# A nanobody against a YdhG-like protein

The target, a YdhG-like domain-containing protein from Betaproteobacteria: MQDERIAALLQDISLSSDRLYAIVHAVRRMVLATGDDVTEQVKYGGILFGAPQPFCGVFAYASHVSIEFSHGASLPDEFGLLEGKGKLRRHLKLHGVDDIGTRQLGHYVSLAYASAKP

The starting nanobody: QVQLVESGGGSVQAGGSLRLSCVASGDTLWIYAMGWFRQAPGKEREGVAALIVRLGRTYYADSVKGRFTVSLDNAKNTVYLQMNSLKPEDTALYYCAAKLRVGRGLLKPKQYDYWGQGTQVTVSA

Modelled complex:
Amino acid sequence: MQDERIAALLQDISLSSDRLYAIVHAVRRMVLATGDDVTEQVKYGGILFGAPQPFCGVFAYASHVSIEFSHGASLPDEFGLLEGKGKLRRHLKLHGVDDIGTRQLGHYVSLAYASAKP
Amino acid sequence: QVQLVESGGGSVQAGGSLRLSCVASGDTLWIYAMGWFRQAPGKEREGVAALIVRLGRTYYADSVKGRFTVSLDNAKNTVYLQMNSLKPEDTALYYCAAKLRVGRGLLKPKQYDYWGQGTQVTVSA
Repeated sequence: MQDERIAALLQDISLSSDRLYAIVHAVRRMVLATGDDVTEQVKYGGILFGAPQPFCGVFAYASHVSIEFSHGASLPDEFGLLEGKGKLRRHLKLHGVDDIGTRQLGHYVSLAYASAKP
Repeated sequence: QVQLVESGGGSVQAGGSLRLSCVASGDTLWIYAMGWFRQAPGKEREGVAALIVRLGRTYYADSVKGRFTVSLDNAKNTVYLQMNSLKPEDTALYYCAAKLRVGRGLLKPKQYDYWGQGTQVTVSA
């Protein structure tokens, strides 16, 4: 079940770092709150969010949390904060919960969610 | 597909040290965890040590805690097992393995998807 896989992933993150867990938890709540139709699944060692097409994902590393936007290259980048050299993907790195606000995560998540709608 | 190649096995006397290496190639981006396993003659394969790649969290069997250390060099796609204070009961064929799926059982062989061919470690009294 995806719920069991999400729980296992979150436990691994929590056992590694309270800080990483706090970031992932806050990001997950924000993305799920973006729309009633947002789905989630564990894939590639992180959580992918869709509506129903994947539009972003959250991935914990040893020192930071990365938010990956599947089609980030096509998003308006008003603040110039998106990183990445790929054809389609862009990301934001978060080192603490405060970075959610200071790096404008809500802005980019809203744009990615809107672009995933039919 | 993931390919794993172990090296560094050999013969040592009790109290000695060895360092095993496992080079991963292929679709390594998707590896969730790397593990070291061993199998002595007539025994079942057992977990020795494991590491969650992105998080760096390590796990050890009780029988090797404090003596063995697992580590990762991301630049070389290589996982290591440093084995110190070796005992005759550490004698076994040692395997490197890769786990693609998130889940429990970091030291359980059946949770791993890809395996190396093994490298022999022999510890004489």

The site has two parts. A helical stretch of the target presents A8, L9, the acidic D12, I13, L15 and S16. Beside it, strands and loops present V42, Y44, G45 and F59 through A62. The nanobody approaches with all three CDR loops.

All structures here are computed, and changes in binding are judged by how a prediction model scores the interface, with no laboratory measurement. Residues are numbered sequentially along each chain, not by an antibody scheme. Every mutation is in the nanobody, and each mutant is compared with the parent, the best design up to that point.

## CDR2 and CDR1 at the target's loops and helix

The first mutation is R54→Y in CDR2. The arginine hydrogen-bonds to the backbone of target Y44, rests against Y61 and makes a backbone-to-backbone bond with A62. The mutant scores far below the parent, and the model cannot place it reliably. A rigid ring probably cannot reproduce the way arginine reaches the target's backbone.

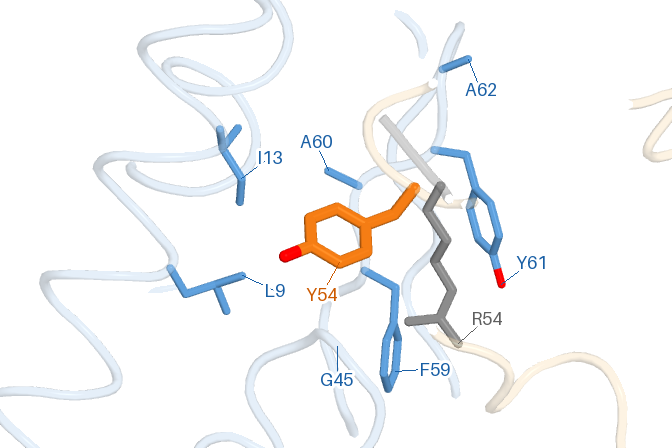
R54→Y near target G45, Y61 and A62, with the old side chain gray, the new one orange and target residues blue. Each close-up shows one of several predicted models, with close polar atoms joined by dashes; a bond that most other predictions lack is treated as absent in the text.

Y32→N and R57→M come together. Y32, in CDR1, hydrogen-bonds to target D12 and touches G45, while R57 lies against target L15 and bonds to its backbone. The pair underperforms badly in silico, leaving no dependable complex. Asparagine may be too short and methionine lacks hydrogen-bond donors, but their effects cannot be separated.

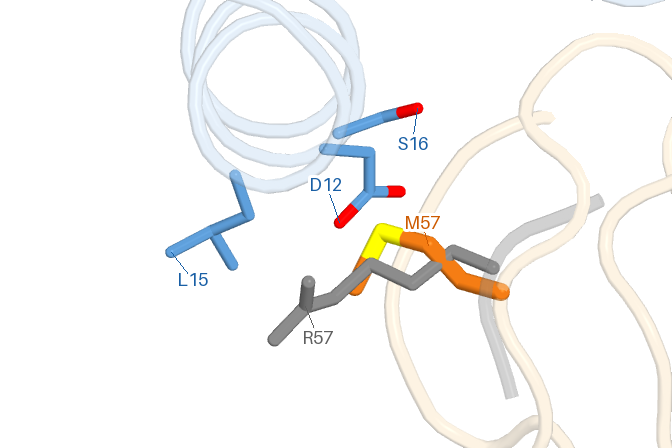
R57→M beside target D12, L15 and S16.

R54→I puts a branched hydrocarbon in place of the arginine that spans target Y44, Y61 and A62. It is predicted to bind much more weakly, again with an uncertain placement. Since isoleucine has no polar tip either, nonpolar contact alone seems insufficient here.

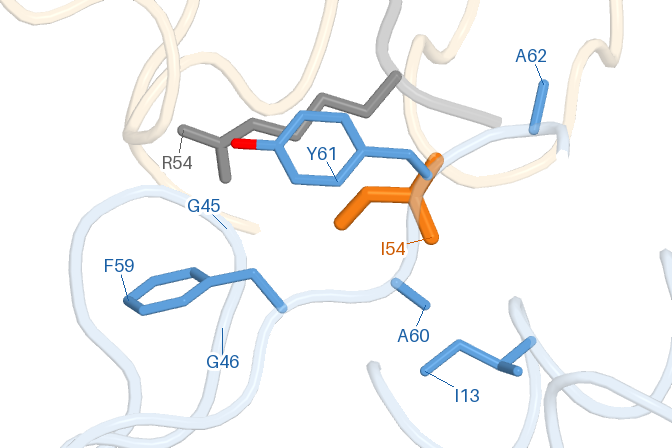
R54→I among target G45, F59, Y61 and A62.

The next mutant combines G56→R and R57→S. G56 has no consistent contact, and R57 holds target L15. This design outperforms the parent in silico and replaces it. R56 now leans on target A62, S57 only grazes S16, and the backbone of nanobody G103 gains a hydrogen bond to target D12. Either mutation could be responsible, but the original arginine at 57 is evidently dispensable in this combination.

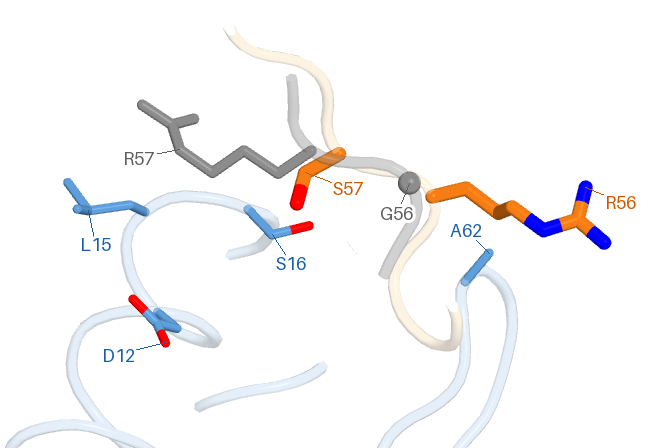
G56→R and R57→S with target D12, L15, S16 and A62.

## CDR2 and CDR3 across the site

L55→E is paired with R104→S. L55 sits against target I13 and A60, and R104, in CDR3, forms a salt bridge with target D12 and touches L15. The mutant is far inferior by the score and has no trustworthy binding mode. Placing a carboxylate on a nonpolar patch near D12 while removing a positive partner for that aspartate is a plausible double penalty.

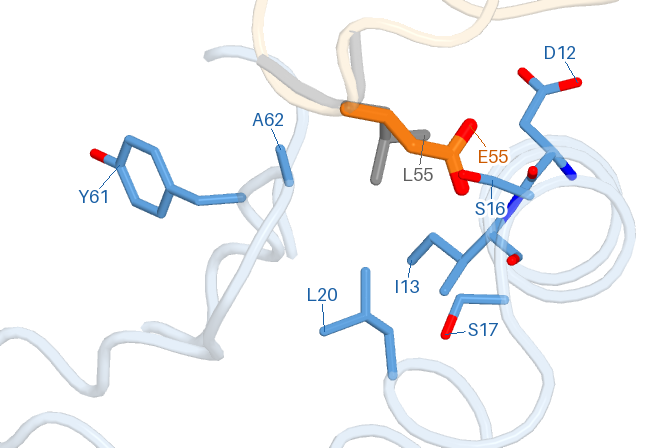
L55→E near target D12, I13 and S16, with the mutant overlaid on the parent's pose.

R54→Y is now tested with R56 and S57 present. In this parent, R54 keeps its contacts with target Y44, Y61 and A62 and also touches F59. The score falls far below the parent's, and the complex is again poorly defined. The altered neighbors apparently do nothing to make tyrosine acceptable.

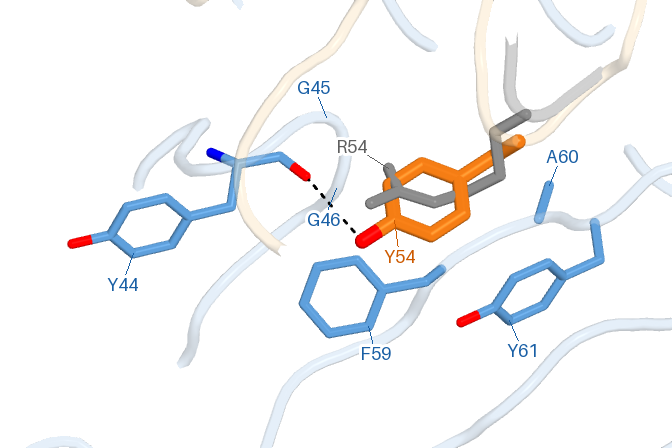
R54→Y beside target Y44, G45, F59 and Y61.

Another mutant joins R54→Y to L55→M, changing both the arginine at the target's loops and the leucine against I13 and A60. It is predicted to bind far more weakly, and no convincing arrangement emerges. Tyrosine alone has the same effect, so this says little about methionine beyond its failure to compensate.

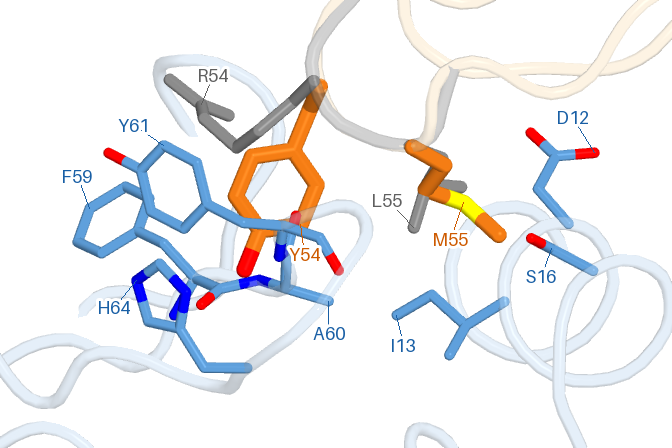
R54→Y and L55→M near target I13, A60 and Y61, with the mutant overlaid on the parent's pose.

## Around target D12 and L15

L106→Y changes a CDR3 residue that has no lasting contact with the target. The mutant scores above the parent and is carried forward. Y106 lies against target D12 and hydrogen-bonds to it. Nanobody Y32 gains contact with target L9, and L55 with S16, although the G103 bond to D12 disappears. The likely benefit is that an idle side chain becomes a donor for the carboxylate.

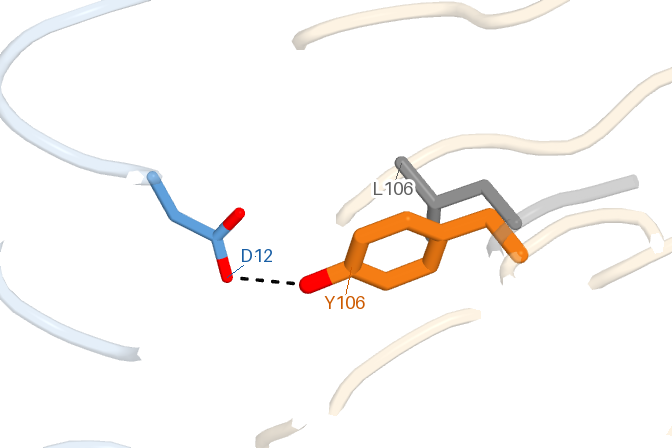
L106→Y next to target D12.

Y32→I replaces the tyrosine that touches target L9 and G45 and bonds to D12. The mutant underperforms by a wide margin in silico. I32 retains only G45, and elsewhere nanobody V102 loses target A8 and L9, while W30 loses K43. New contacts from V102 to target R5 and from R104 to D12 do not make up for this. The tyrosine probably both engages D12 and helps seat CDR3 on the helix.

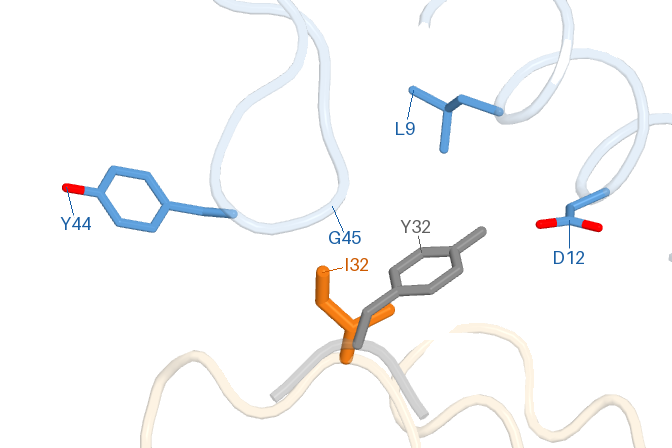
Y32→I with target L9, D12, Y44 and G45.

S57→Y and Y106→N are made together. The serine just brushes target S16, and the tyrosine contacts and hydrogen-bonds to D12. Predicted to bind more tightly, this mutant becomes the parent. Y57 covers target L15 and S16, and the smaller N106 preserves the bond to D12. Nanobody Y59 now bonds to D12 and touches L15, and R54 adds a bond to the backbone of target G45, while the W30 contact with K43 and the I52 contact with D12 lapse. Fuller coverage of the helix may explain the gain, though neither mutation is tested alone.

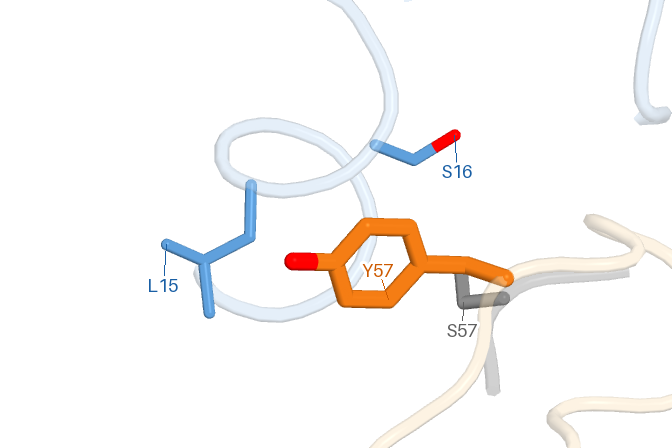
S57→Y against target L15 and S16.

Y57→G removes the ring that covers target L15 and S16. The result is far inferior by the score. G57 makes no sustained contact, and neighboring R56 loses target A62. Lost surface probably contributes, but an earlier parent managed with serine here, so glycine may also leave CDR2 too flexible.

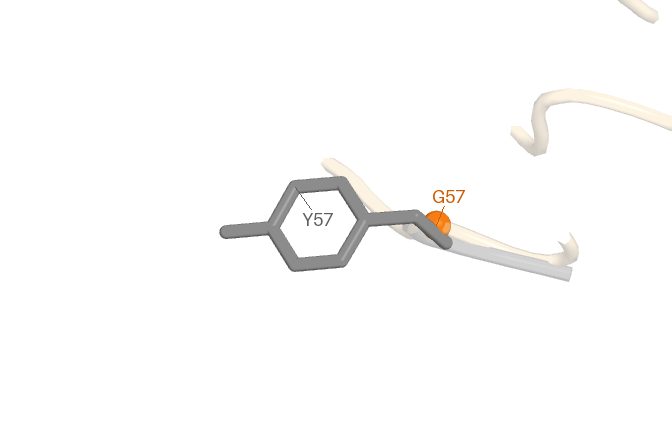
Y57→G with the parent overlaid on the mutant's pose and no target residue close enough to be drawn.

Y32→E and Y57→I replace two tyrosines, one touching target L9, G45 and D12, the other L15 and S16. The double mutant scores far below the parent, and its position on the target is unresolved. Glutamate would bring a negative charge toward D12, and isoleucine may cover the helix less well. Either or both could be at fault.

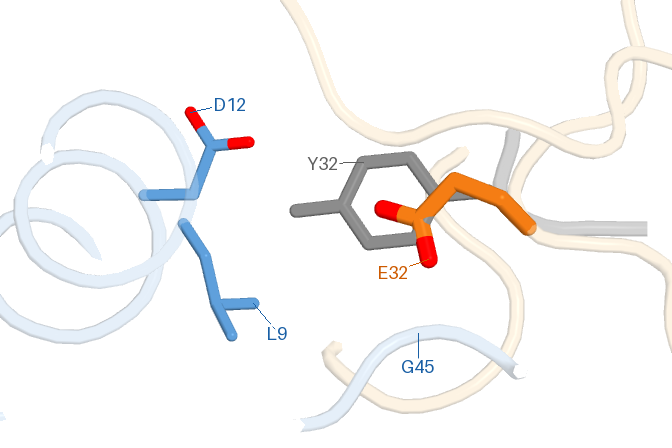
Y32→E near target L9, D12 and G45.

## Between the helix and the loops

R54→D accompanies V102→R. R54 bonds to the backbone of target Y44, G45 and A62 and touches A60 and Y61. V102 nestles against target A8, L9 and V42, with a backbone bond to R5. Predicted binding is much weaker, and the nanobody adopts a different pose. D54 pairs with target R89 but lies near the like-charged E68. R102 moves to target Y44, F59 and Y61, pairing with E68 but approaching R89. The new arginine thus occupies part of the old one's site, suggesting that this surface suits arginine, although the rearranged complex is a poor substitute.

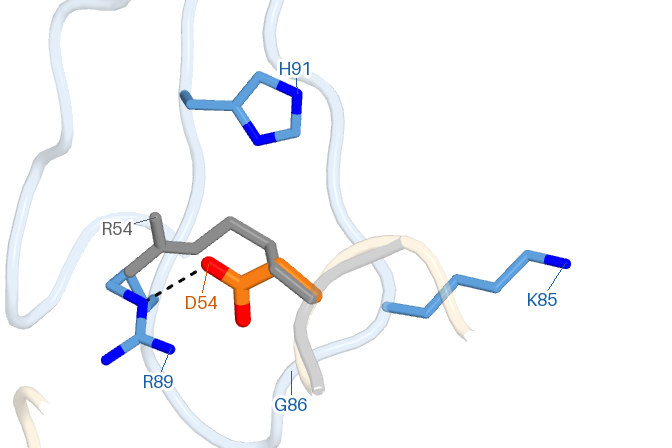
R54→D near target K85, R89 and H91, with the parent overlaid on the mutant's pose.

L55→F and G103→I both add bulk. L55 contacts target D12, I13 and A60, while G103 only skims A8. The mutant underperforms in silico. F55 keeps the leucine's contacts and adds target S16 and Y61, and I103 lightly meets R5 and A8. However, R54 loses its backbone bond with target A62, and R56 loses that residue too. The added bulk may push CDR2 off the target's loop, though the two mutations are not separated.

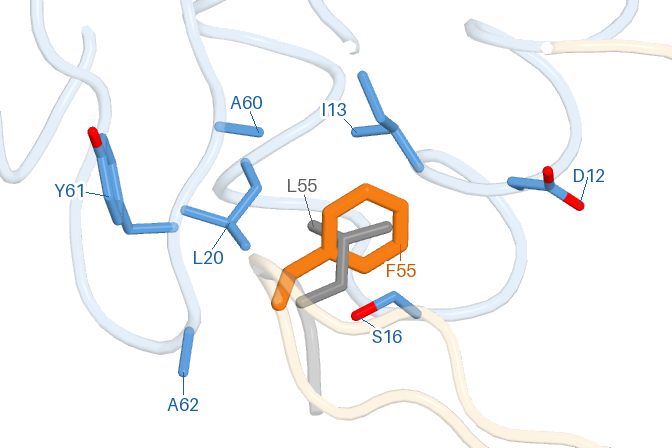
L55→F among target D12, I13, S16, A60 and Y61.

Y32→R offers a positive charge where tyrosine bonds to target D12 and touches L9 and G45. It is inferior by the score. R32 forms a salt bridge with D12 but gives up the other two contacts. Together with the isoleucine result, this suggests that the position needs both a ring for packing and a donor for the aspartate.

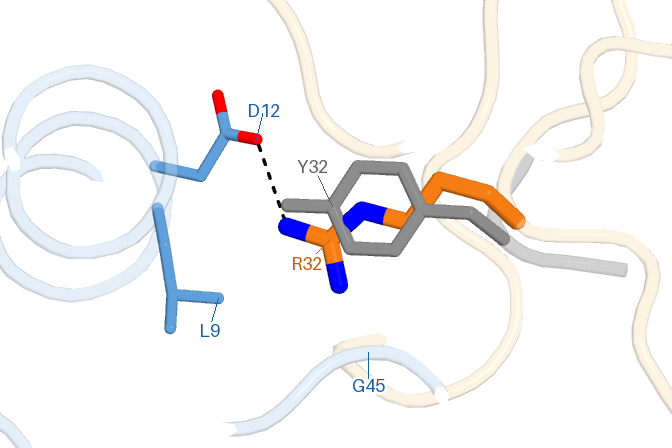
Y32→R with target L9, D12 and G45.

R54→K keeps the charge of the arginine that bonds to the backbone of target Y44, G45 and A62. The mutant is predicted to bind far more weakly and cannot be placed with any certainty. Charge alone therefore seems inadequate. Lysine lacks the flat guanidinium group, whose several donors can address adjacent backbone carbonyls.

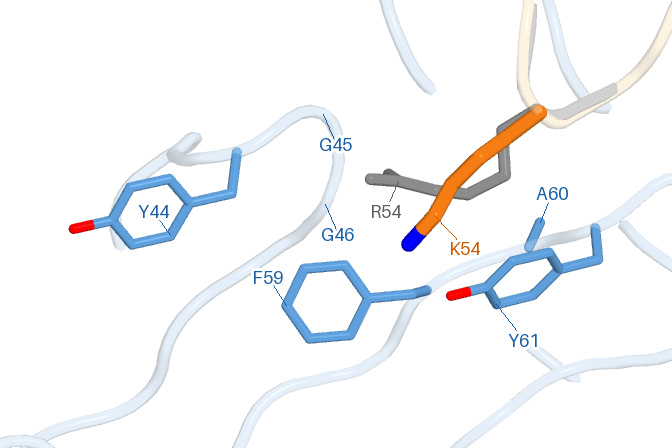
R54→K near target Y44, G45 and Y61, with the mutant overlaid on the parent's pose.

## The complete interface

The best design carries G56→R, R57→Y and L106→N. It scores far above the starting nanobody, and its interface is predicted with confidence.

Its sequence: QVQLVESGGGSVQAGGSLRLSCVASGDTLWIYAMGWFRQAPGKEREGVAALIVRLRYTYYADSVKGRFTVSLDNAKNTVYLQMNSLKPEDTALYYCAAKLRVGRGNLKPKQYDYWGQGTQVTVSA

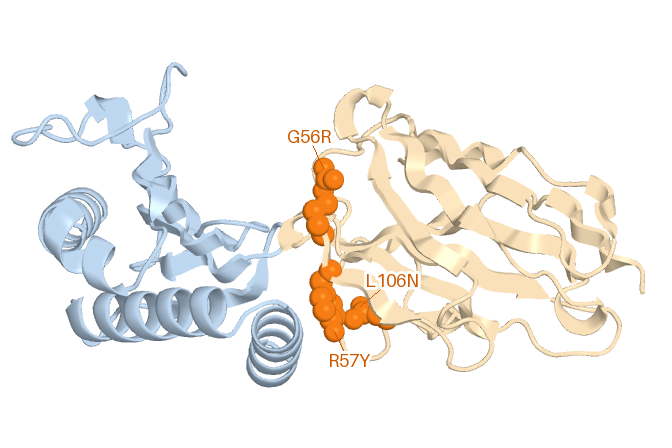
The whole final complex, with the target pale blue, the nanobody pale orange and side chains that differ from the start as orange spheres.

The predictions favor arginine at nanobody position 54, bonded to the backbone of target Y44 and G45, and tyrosine at 32, joining target L9 and G45 to D12. They also favor hydrogen-bond donors around D12, supplied by Y32, Y59 and a tyrosine or asparagine at 106. On target L15 and S16, the preferred design places an aromatic ring at 57, with R56 beside it on target A62.

Moderately sized nonpolar residues appear to suit the remaining patches, with L55 on target I13 and A60 and V102 on A8, L9 and V42, though these positions are changed only in combinations. The predictions argue against replacing R54, even with lysine, against trading away Y32, and against glycine at 57. More tentatively, they discourage acidic residues near target D12 and extra bulk at 55 or 103, where added contacts can come at the expense of existing ones.